Student: The target is a polyketide cyclase from Nocardioidaceae.

Target sequence: MAGHIIHVHATIPAPAEQVWDVITDVAHADAVLRSVKECELLTEGEYDVGTRWSERRTLFGHHGAEQLHVVESDPPLRTVVEAEVGDDVIRTAYRLTPAGPDRTSTRLAMTTTVEMIQRSPVSRAMWAMFGGFSFDQSRKVLEHDLADIETEACRRAMTG

Starting minibinder: GILKELLDILKEFLENIDIEEFFKDLEKLFPDALFPSPKEKPEYFNPLQQIKDFLSSDDEEGKKEAEEDFKKFIEKQAKKLEEFLKQ

Modelled complex:
């Protein structure tokens, strides 16, 4: 009841290090992901726990730029990022699993969870009646993100 | 009751396909569901506001697709609500 989960995955024909470099290049997310209109890195240094950036994107609506930060980084296999939106938390976990002969492919899984603060009975009823549409639309956005990550990872691997 | 009025709003939307009127009618029925008071933190994950935002996209192709998906979604929800009210 408290949260919803969107899980999408794909096998990308690129090594995990290349996929990792794409997903952690947050300063250029607007060049990679069609869902990101603008982005701005807010911290200095390499991608690691504590890195912060802002994004304007179409996930869960057209609100203004949201700030994200890294809560876990285990290169090149796993990273977790969070956005705090009002009282709610959107968390996305990325898991990279090397695959195929000579580890030349990567299974990328993205799991987005929404942790919602307990709501009034009216709000819960509205969520039960209408919330599914928002999650269905957002799943489509995340599937497009996967495709865009694949395109860029493969582009970098070929031009490398 | 309130659920019957909600069903009427869903059915009217399906007959007229007027997104602005649909949300106007919902706001009258549930005035605090979309826009919490100015003195409280707004609930960011408000499903009606999220739907409104998806349907206001600047991307005309994405907007058209979302509107078609929304119509189908409302058809499904109206059937579920109607069946629930038969009990």
């Amino acid at each position: 009841m408290a949260g919803h989960i969107i899980h999408v995955h794909a096998t990308i024909p690129a090594p995990a290090e290349q996929v990792w470099d794409v997903i952690t290049d947050v300063a250029h997310a607007d060049a990679v992901l069609r869902s990101v209109k603008e982005c701005e890195l807010l911290t200095e240094g390499e991608y690691d726990v504590g890195t912060r950036w802002s994004e304007r994107r179409t996930l869960f609506g057209h609100h203004g730029a949201e700030q994200l930060h890294v809560v876990e980084s285990d290169p090149p296999l796993r990273t977790v990022v969070e956005a705090e939106v009002g009282d709610d938390v959107i968390r996305t976990a990325y898991r990279l699993t090397p695959a195929g002969p000579d580890r030349t492919s990567t299974r990328l899984a993205m799991t987005t969870t929404v942790e919602m603060i307990q709501r009034s009975p009216v709000s819960r009823a509205m969520w039960a009646m209408f919330g599914g549409f928002s999650f269905d639309q957002s799943r489509k956005v995340l599937e497009h993100d996967l495709a865009d990550i694949e395109t860029e990872a493969c582009r970098r691997a070929m031009t490398g | 009751g309130i659920l019957k009025e909600l069903l009427d709003i869903l059915k009217e939307f399906l007959e007229n396909i007027d997104i602005e009127e649909f949300f106007k009618d919902l706001e009258k029925l549930f005035p605090d569901a979309l826009f919490p008071s100015p003195k409280e933190k707004p609930e960011y994950f408000n499903p009606l506001q999220q739907i409104k935002d998806f349907l206001s996209s600047d991307d005309e192709e994405g907007k058209k697709e979302a509107e078609e998906d929304f119509k189908k979604f409302i058809e499904k929800q109206a059937k579920k609500l109607e069946e629930f009210l038969k009990q």

Tutor: However plausible, these structures and binding effects are computed, not measured.

Student: The first mutant is Phe45Lys/Gln50Lys/Ser57Asp/Gln77Lys. What happens?

Tutor: Binder Phe45 lies against target Phe60, Ile90 and Trp127, the glutamines hydrogen-bond to target Ser134 and the Met129 backbone, and the serine has no steady partner. The mutant ranks far worse, with no reliable placement. A charge in that greasy patch is probably costly, though no swap is isolated.

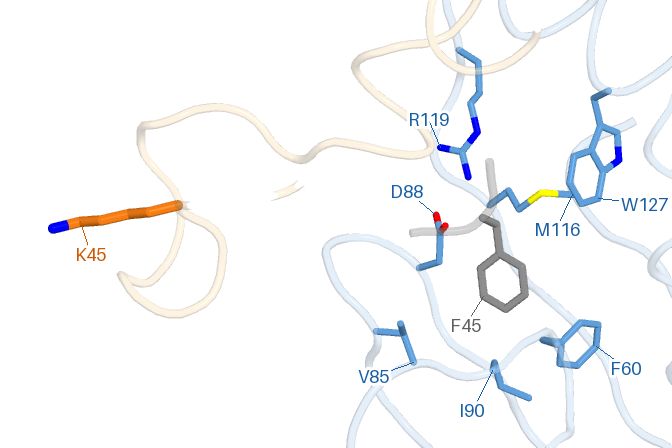
Phe45Lys overlaid on the earlier pose, with the old side chain gray, the new one orange, and target residues including Phe60, Ile90 and Trp127 blue. Each close-up shows one of several predicted models, with close polar atoms joined by dashes; a bond that most other predictions lack is treated as absent in the text.

Student: What about Pro47Val/Ile51Ser, in helix 3?

Tutor: The proline rests on target Met126 and Trp127, the isoleucine on Phe130 and Phe133. Predicted affinity decreases sharply, and the pose becomes uncertain. Serine may be too small and polar to cover those rings.

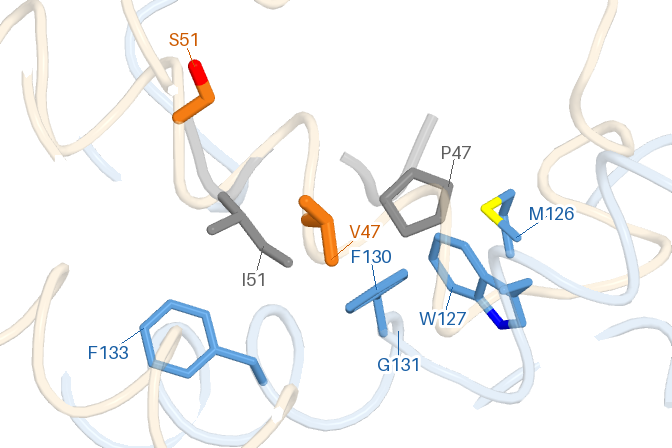
Pro47Val/Ile51Ser on the earlier pose, beside target Met126, Trp127, Phe130 and Phe133.

Student: And Ala33Met/Gln50Val/Glu65Trp/Gln77Tyr?

Tutor: Binder Ala33 grazes target Met126, Glu65 pairs with target Lys140, and both glutamines make hydrogen bonds. Computed binding goes far down. Losing polar partners could explain it, but there is no dependable pose to inspect.

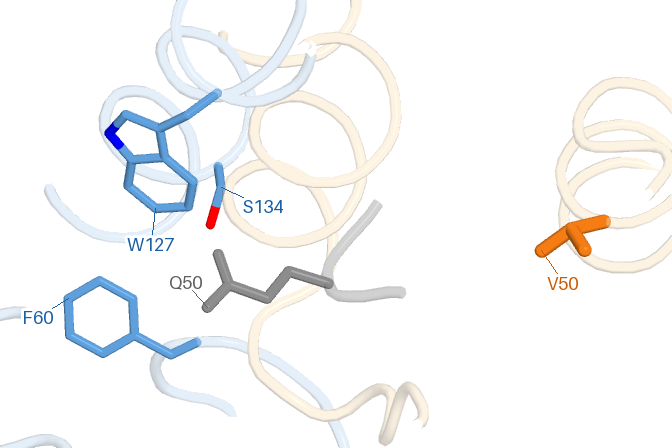
Gln50Val on the earlier pose, near target Phe60, Trp127 and Ser134.

Student: Pro47Arg/Gln77Lys changes the residues facing target Met126, Trp127 and Met129. How does it fare?

Tutor: It is predicted to be strongly deleterious, again without a convincing placement. These nonpolar surfaces probably offer little to a positive charge.

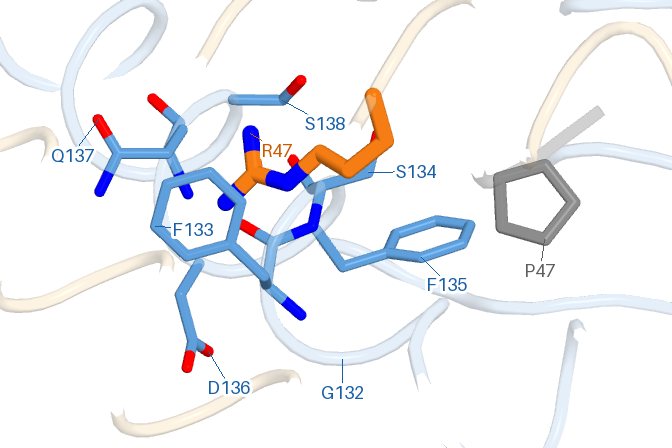
Pro47Arg on the earlier pose, with target Phe133, Ser134 and Gln137.

Student: What does Tyr44His/Phe45Ile/Gln50Asp/Gly62Leu do?

Tutor: The tyrosine skims target Val85 and Asp88, the phenylalanine fills the Ile90 patch, the glutamine bonds to Ser134, and the glycine has no lasting contact. This mutant ranks better and becomes the baseline. Binder His44 stays peripheral, while Ile45 keeps hydrophobic packing and the backbone bond to target Asp88. The aspartate holds target Ser134 and adds bonds to the Phe60 and Gly61 backbone. The leucine reaches target Arg34, Ser35, Thr58 and His144. The wider footprint plausibly outweighs losing binder Glu65's salt bridge, but the credit belongs to the set.

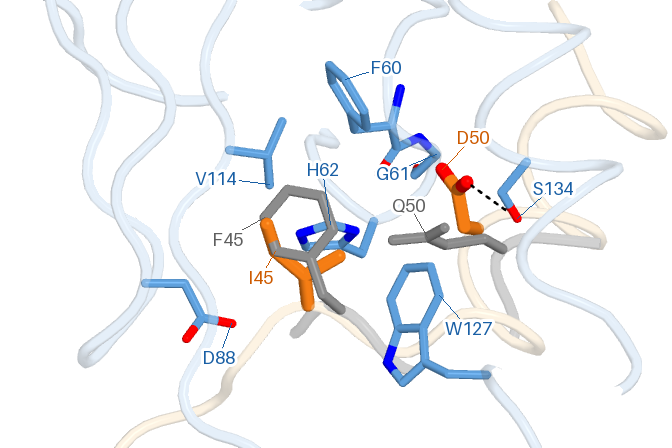
Phe45Ile/Gln50Asp with target Phe60, Gly61, Asp88, Trp127 and Ser134.

Student: From there, what about Pro42Lys/Ile45Lys/Asp50Lys/Gln77Glu?

Tutor: The proline brushes target Gly86, the isoleucine and aspartate make the contacts just described, and the glutamine holds target Met129. The mutant is predicted to bind far more weakly and cannot be placed confidently. Lysine likely replaces neither a hydrophobic anchor nor a hydrogen-bond acceptor.

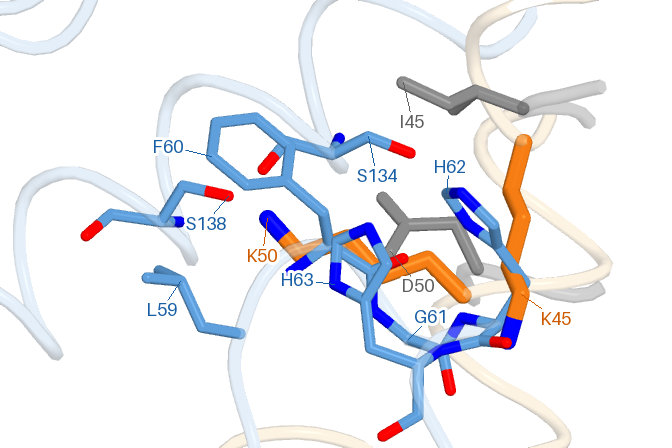
Ile45Lys/Asp50Lys on the earlier pose, near target Phe60, Gly61, His63 and Ser134.

Student: In Pro47Trp/Leu62His, the proline starts on target Met126 and Trp127, the leucine by Arg34 and His144. What follows?

Tutor: Computed binding goes down. The tryptophan adds target Phe130, but the histidine finds no steady partner, and binder Ile45 loses target Trp127. The added bulk apparently fails to repay the lost packing.

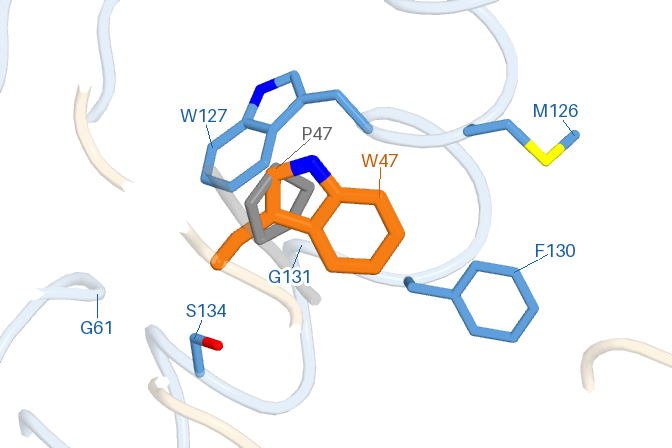
Pro47Trp beside target Met126, Trp127 and Phe130.

Student: How about Asp25Asn/Leu26Met, in helix 2?

Tutor: The leucine touches target Phe130, while the aspartate has no regular contact. Predicted affinity increases, and both swaps enter the baseline. The methionine still meets Phe130 and the asparagine remains unengaged, so the contacts do not explain the gain.

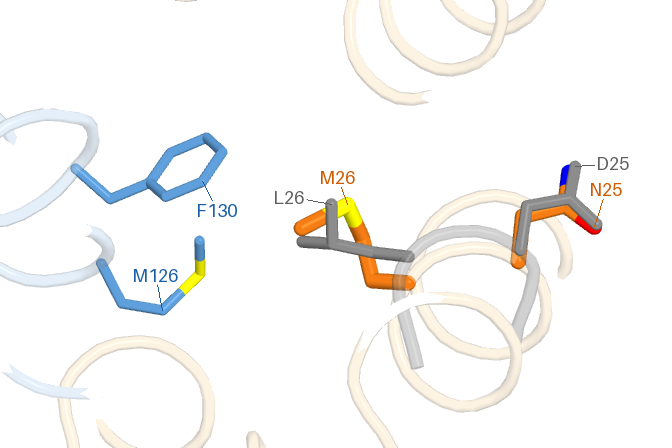
Asp25Asn/Leu26Met with target Met126 and Phe130.

Student: What comes of Ser57Asn/Glu65Lys?

Tutor: In this baseline, the serine hydrogen-bonds to target Thr58 and the glutamate to His144. The mutant ranks worse. Both bonds disappear, as does binder Asp58's salt bridge to target Arg56. Lysine may also be unwelcome near target Lys140.

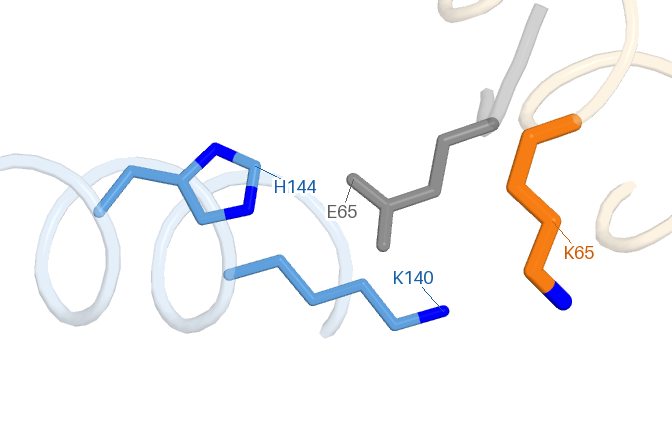
Glu65Lys with target Lys140 and His144.

Student: And Leu6Phe/Ile17Glu/Ile45Pro/Asp59Ser?

Tutor: Binder Leu6 grazes target Met129 and Phe130, Ile17 is off the interface, Ile45 occupies its hydrophobic patch, and Asp59 pairs with target Lys37. Predicted affinity decreases greatly. The phenylalanine makes firmer contact and the glutamate makes none, while the serine loses the salt bridge. Proline hardly reaches the patch and drops the bond to target Asp88, plausibly because it lacks a backbone NH.

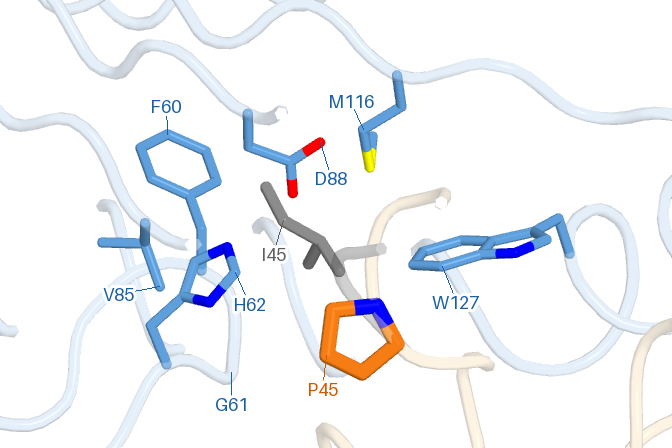
Ile45Pro among target Phe60, Val85, Asp88 and Trp127.

Student: What is the prediction for Phe54Leu/Asp58Tyr?

Tutor: The phenylalanine spans target Thr58, Leu59, Ser134, Gln137 and Ser138, and the aspartate pairs with Arg56. The mutant is predicted to bind much more weakly. Leucine retains only Thr58 and Gln137, and tyrosine trades the salt bridge for a bond to Gln137. Reduced coverage and the lost charge could both matter.

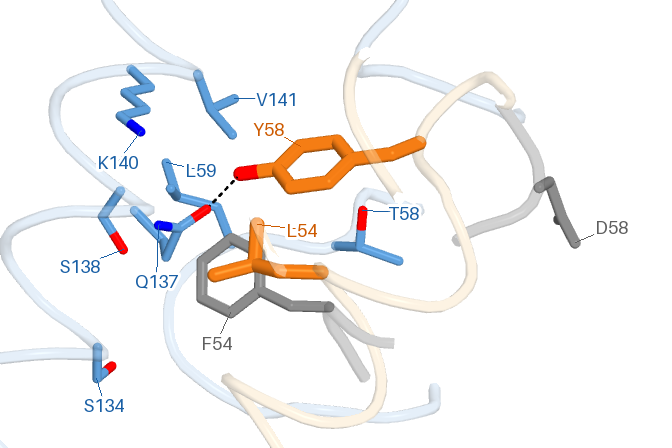
Phe54Leu/Asp58Tyr with target Thr58, Leu59, Gln137 and Ser138.

Student: How does Leu10Phe/His44Tyr/Asp50Gln/Ser57Gly compare?

Tutor: The leucine has no steady partner here. The histidine now bonds to target Arg119, the aspartate to Gly61 and Ser134, and the serine to Thr58. The combination is predicted to be deleterious. Phenylalanine gains target Phe130, but of those hydrogen bonds only the one to Ser134 survives, probably a poor exchange.

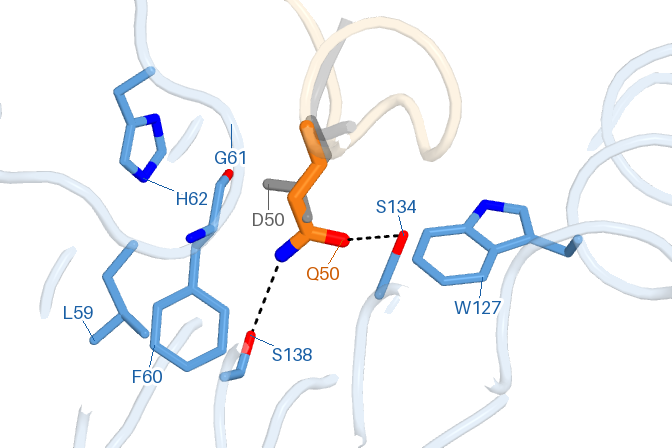
Asp50Gln near target Phe60, Gly61 and Ser134.

Student: Asp58Glu/Glu61Met alters the salt-bridge partners of target Arg56 and Arg34. With what result?

Tutor: It is predicted to be neutral, so the baseline stays. Binder Glu58 preserves the Arg56 bridge, while Met61 lies against target Arg34 and His144. That packing may offset the bridge it gives up.

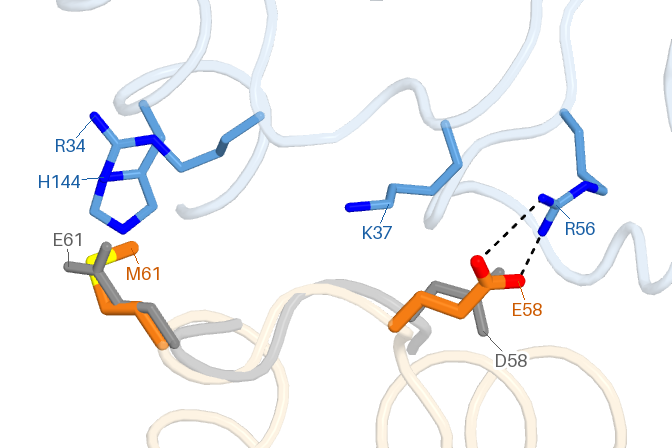
Asp58Glu/Glu61Met with target Arg34, Lys37, Arg56 and His144.

Student: What about Phe54Trp/Ala66Thr?

Tutor: The phenylalanine sits between the target's Thr58 loop and Gln137 helix, and the alanine just brushes that helix. Computed binding goes down steeply. Tryptophan bonds to the Thr58 backbone and threonine to Gln137, yet binder Ser57 loses target Thr58, and binder Asp58 leaves target Lys37. The larger side chains may displace the neighbouring binder loop.

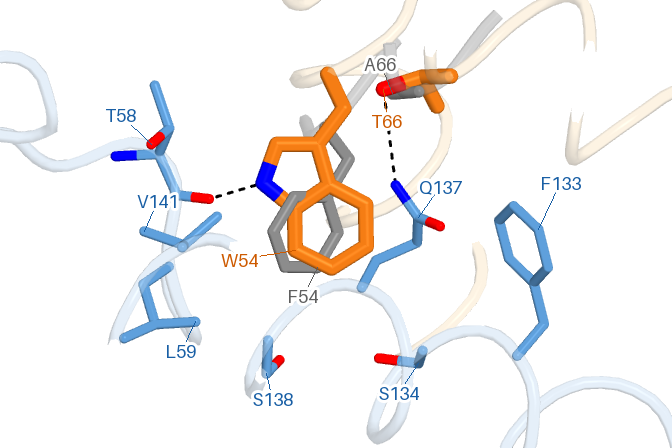
Phe54Trp/Ala66Thr beside target Thr58, Phe133 and Gln137.

Student: And His44Tyr/Phe73Met?

Tutor: The histidine bonds to target Arg119, and the phenylalanine, in helix 4, meets target Phe130 and Phe133. This mutant ranks far worse. Both replacements keep those neighbours, but the hydrogen bond goes and binder Phe54 loses part of its packing. Methionine may also be a poor substitute for ring-to-ring contact.

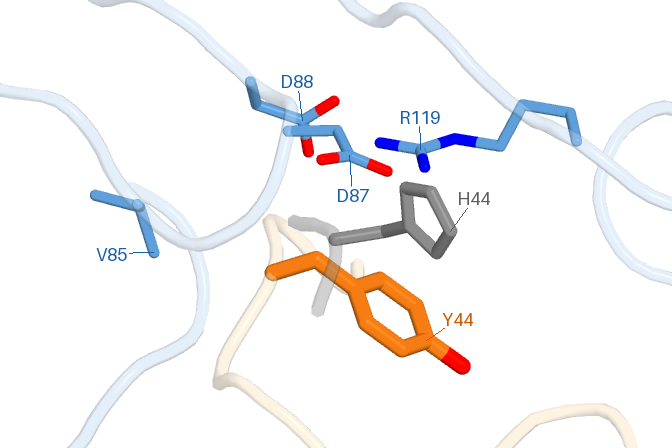
His44Tyr with target Val85, Asp88 and Arg119.

Student: What happens with Leu6Phe/Phe35Ile/Asp58Leu/Gln77His?

Tutor: In order, the old residues graze target Met129 and Phe130, touch His63, pair with Arg56, and bond to the Met129 backbone. Predicted affinity decreases markedly. Binder Phe6 packs more fully and His77 keeps the bond, but Ile35 and Leu58 disengage, and Asp50 loses its bond to target Ser134. Those losses likely dominate.

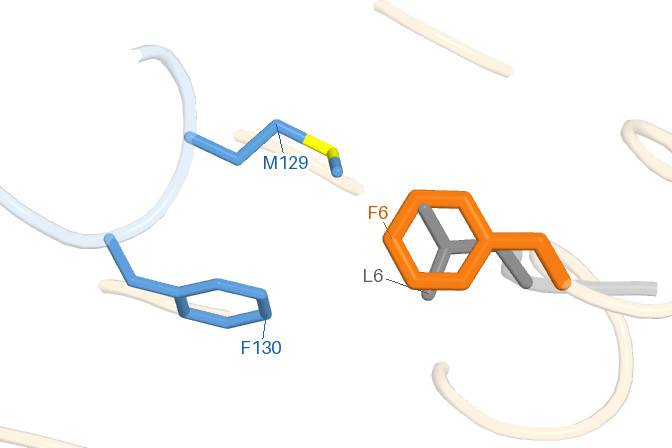
Leu6Phe beside target Met129 and Phe130.

Student: How about Glu43Ile/Asn46Gln/Asp50Tyr/Asp59Glu?

Tutor: The first two bond through their backbones to target Asp87 and His63. Binder Asp50 bonds to target Gly61 and Ser134, and Asp59 pairs with target Lys37. The mutant is predicted to bind more weakly. The Asp87 and Lys37 links persist, but the other bonds vanish. Tyrosine packs against target Phe60 and Trp127, seemingly too little compensation.

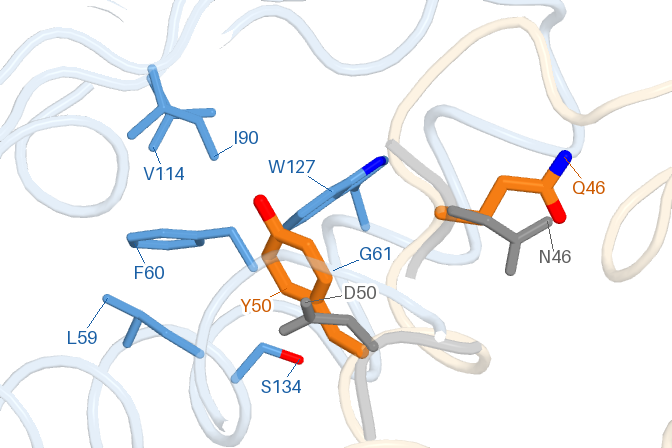
Asn46Gln/Asp50Tyr with target Phe60, Gly61, Trp127 and Ser134.

Student: What does His44Tyr/Leu62Phe do?

Tutor: The histidine holds target Arg119, and the leucine nestles among Arg34, Ser35, Thr58, Val141 and His144. The mutant ranks worse. Tyrosine touches Arg119 without bonding, phenylalanine keeps only Val141, and binder Ser57 and Asp58 lose their polar links. The ring may fit this site less well than leucine.

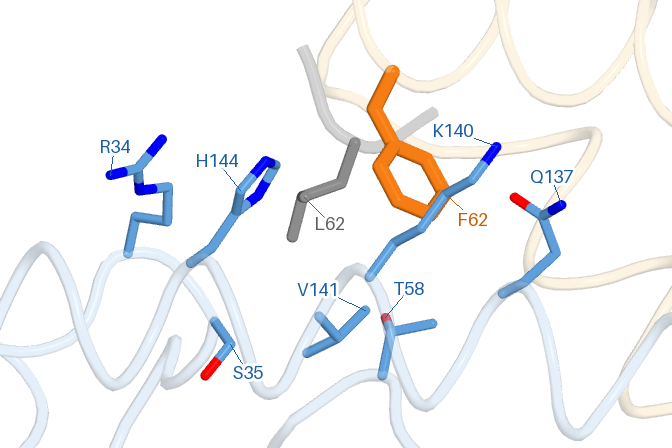
Leu62Phe among target Arg34, Thr58, Val141 and His144.

Student: Which design comes out best overall?

Tutor: The one carrying Asp25Asn/Leu26Met/Tyr44His/Phe45Ile/Gln50Asp/Gly62Leu. It ranks far better than the start, with a confidently modelled interface.

Final sequence: GILKELLDILKEFLENIDIEEFFKNMEKLFPDALFPSPKEKPEHINPLQDIKDFLSSDDEELKKEAEEDFKKFIEKQAKKLEEFLKQ

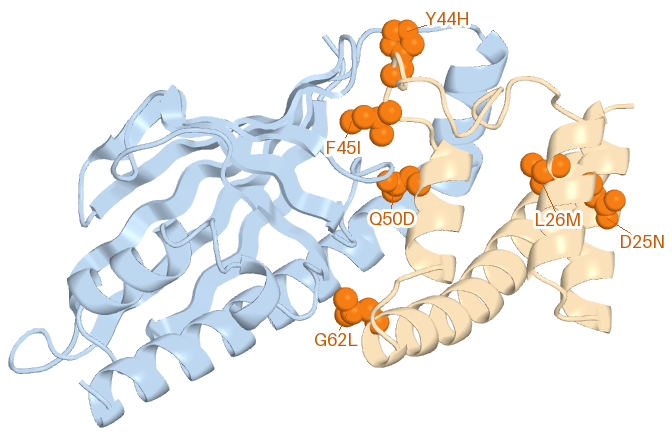
The final complex, with the target pale blue, the binder pale orange and side chains that differ from the start as orange spheres.

Student: So what does this target want from a binder?

Tutor: The swaps come in groups, so individual preferences are inferences. The predictions favor hydrophobic cover for target Met126, Trp127, Phe130 and Phe133, supplied by binder residues including Met26, Pro47, Ile51 and Phe73. They favor a nonpolar residue at binder position 45 whose backbone can bond to target Asp88, along with phenylalanine at 54 and leucine at 62.

Around that core, they favor binder Asp50 bonding to target Gly61 and Ser134, His44 to target Arg119, and Ser57 to target Thr58. Acidic residues at binder positions 58 and 59 suit target Arg56 and Lys37. They disfavor mutants that put positive charge at binder positions 45, 47, 50 or 65, place proline at 45, resize 54, or bring a ring to 62.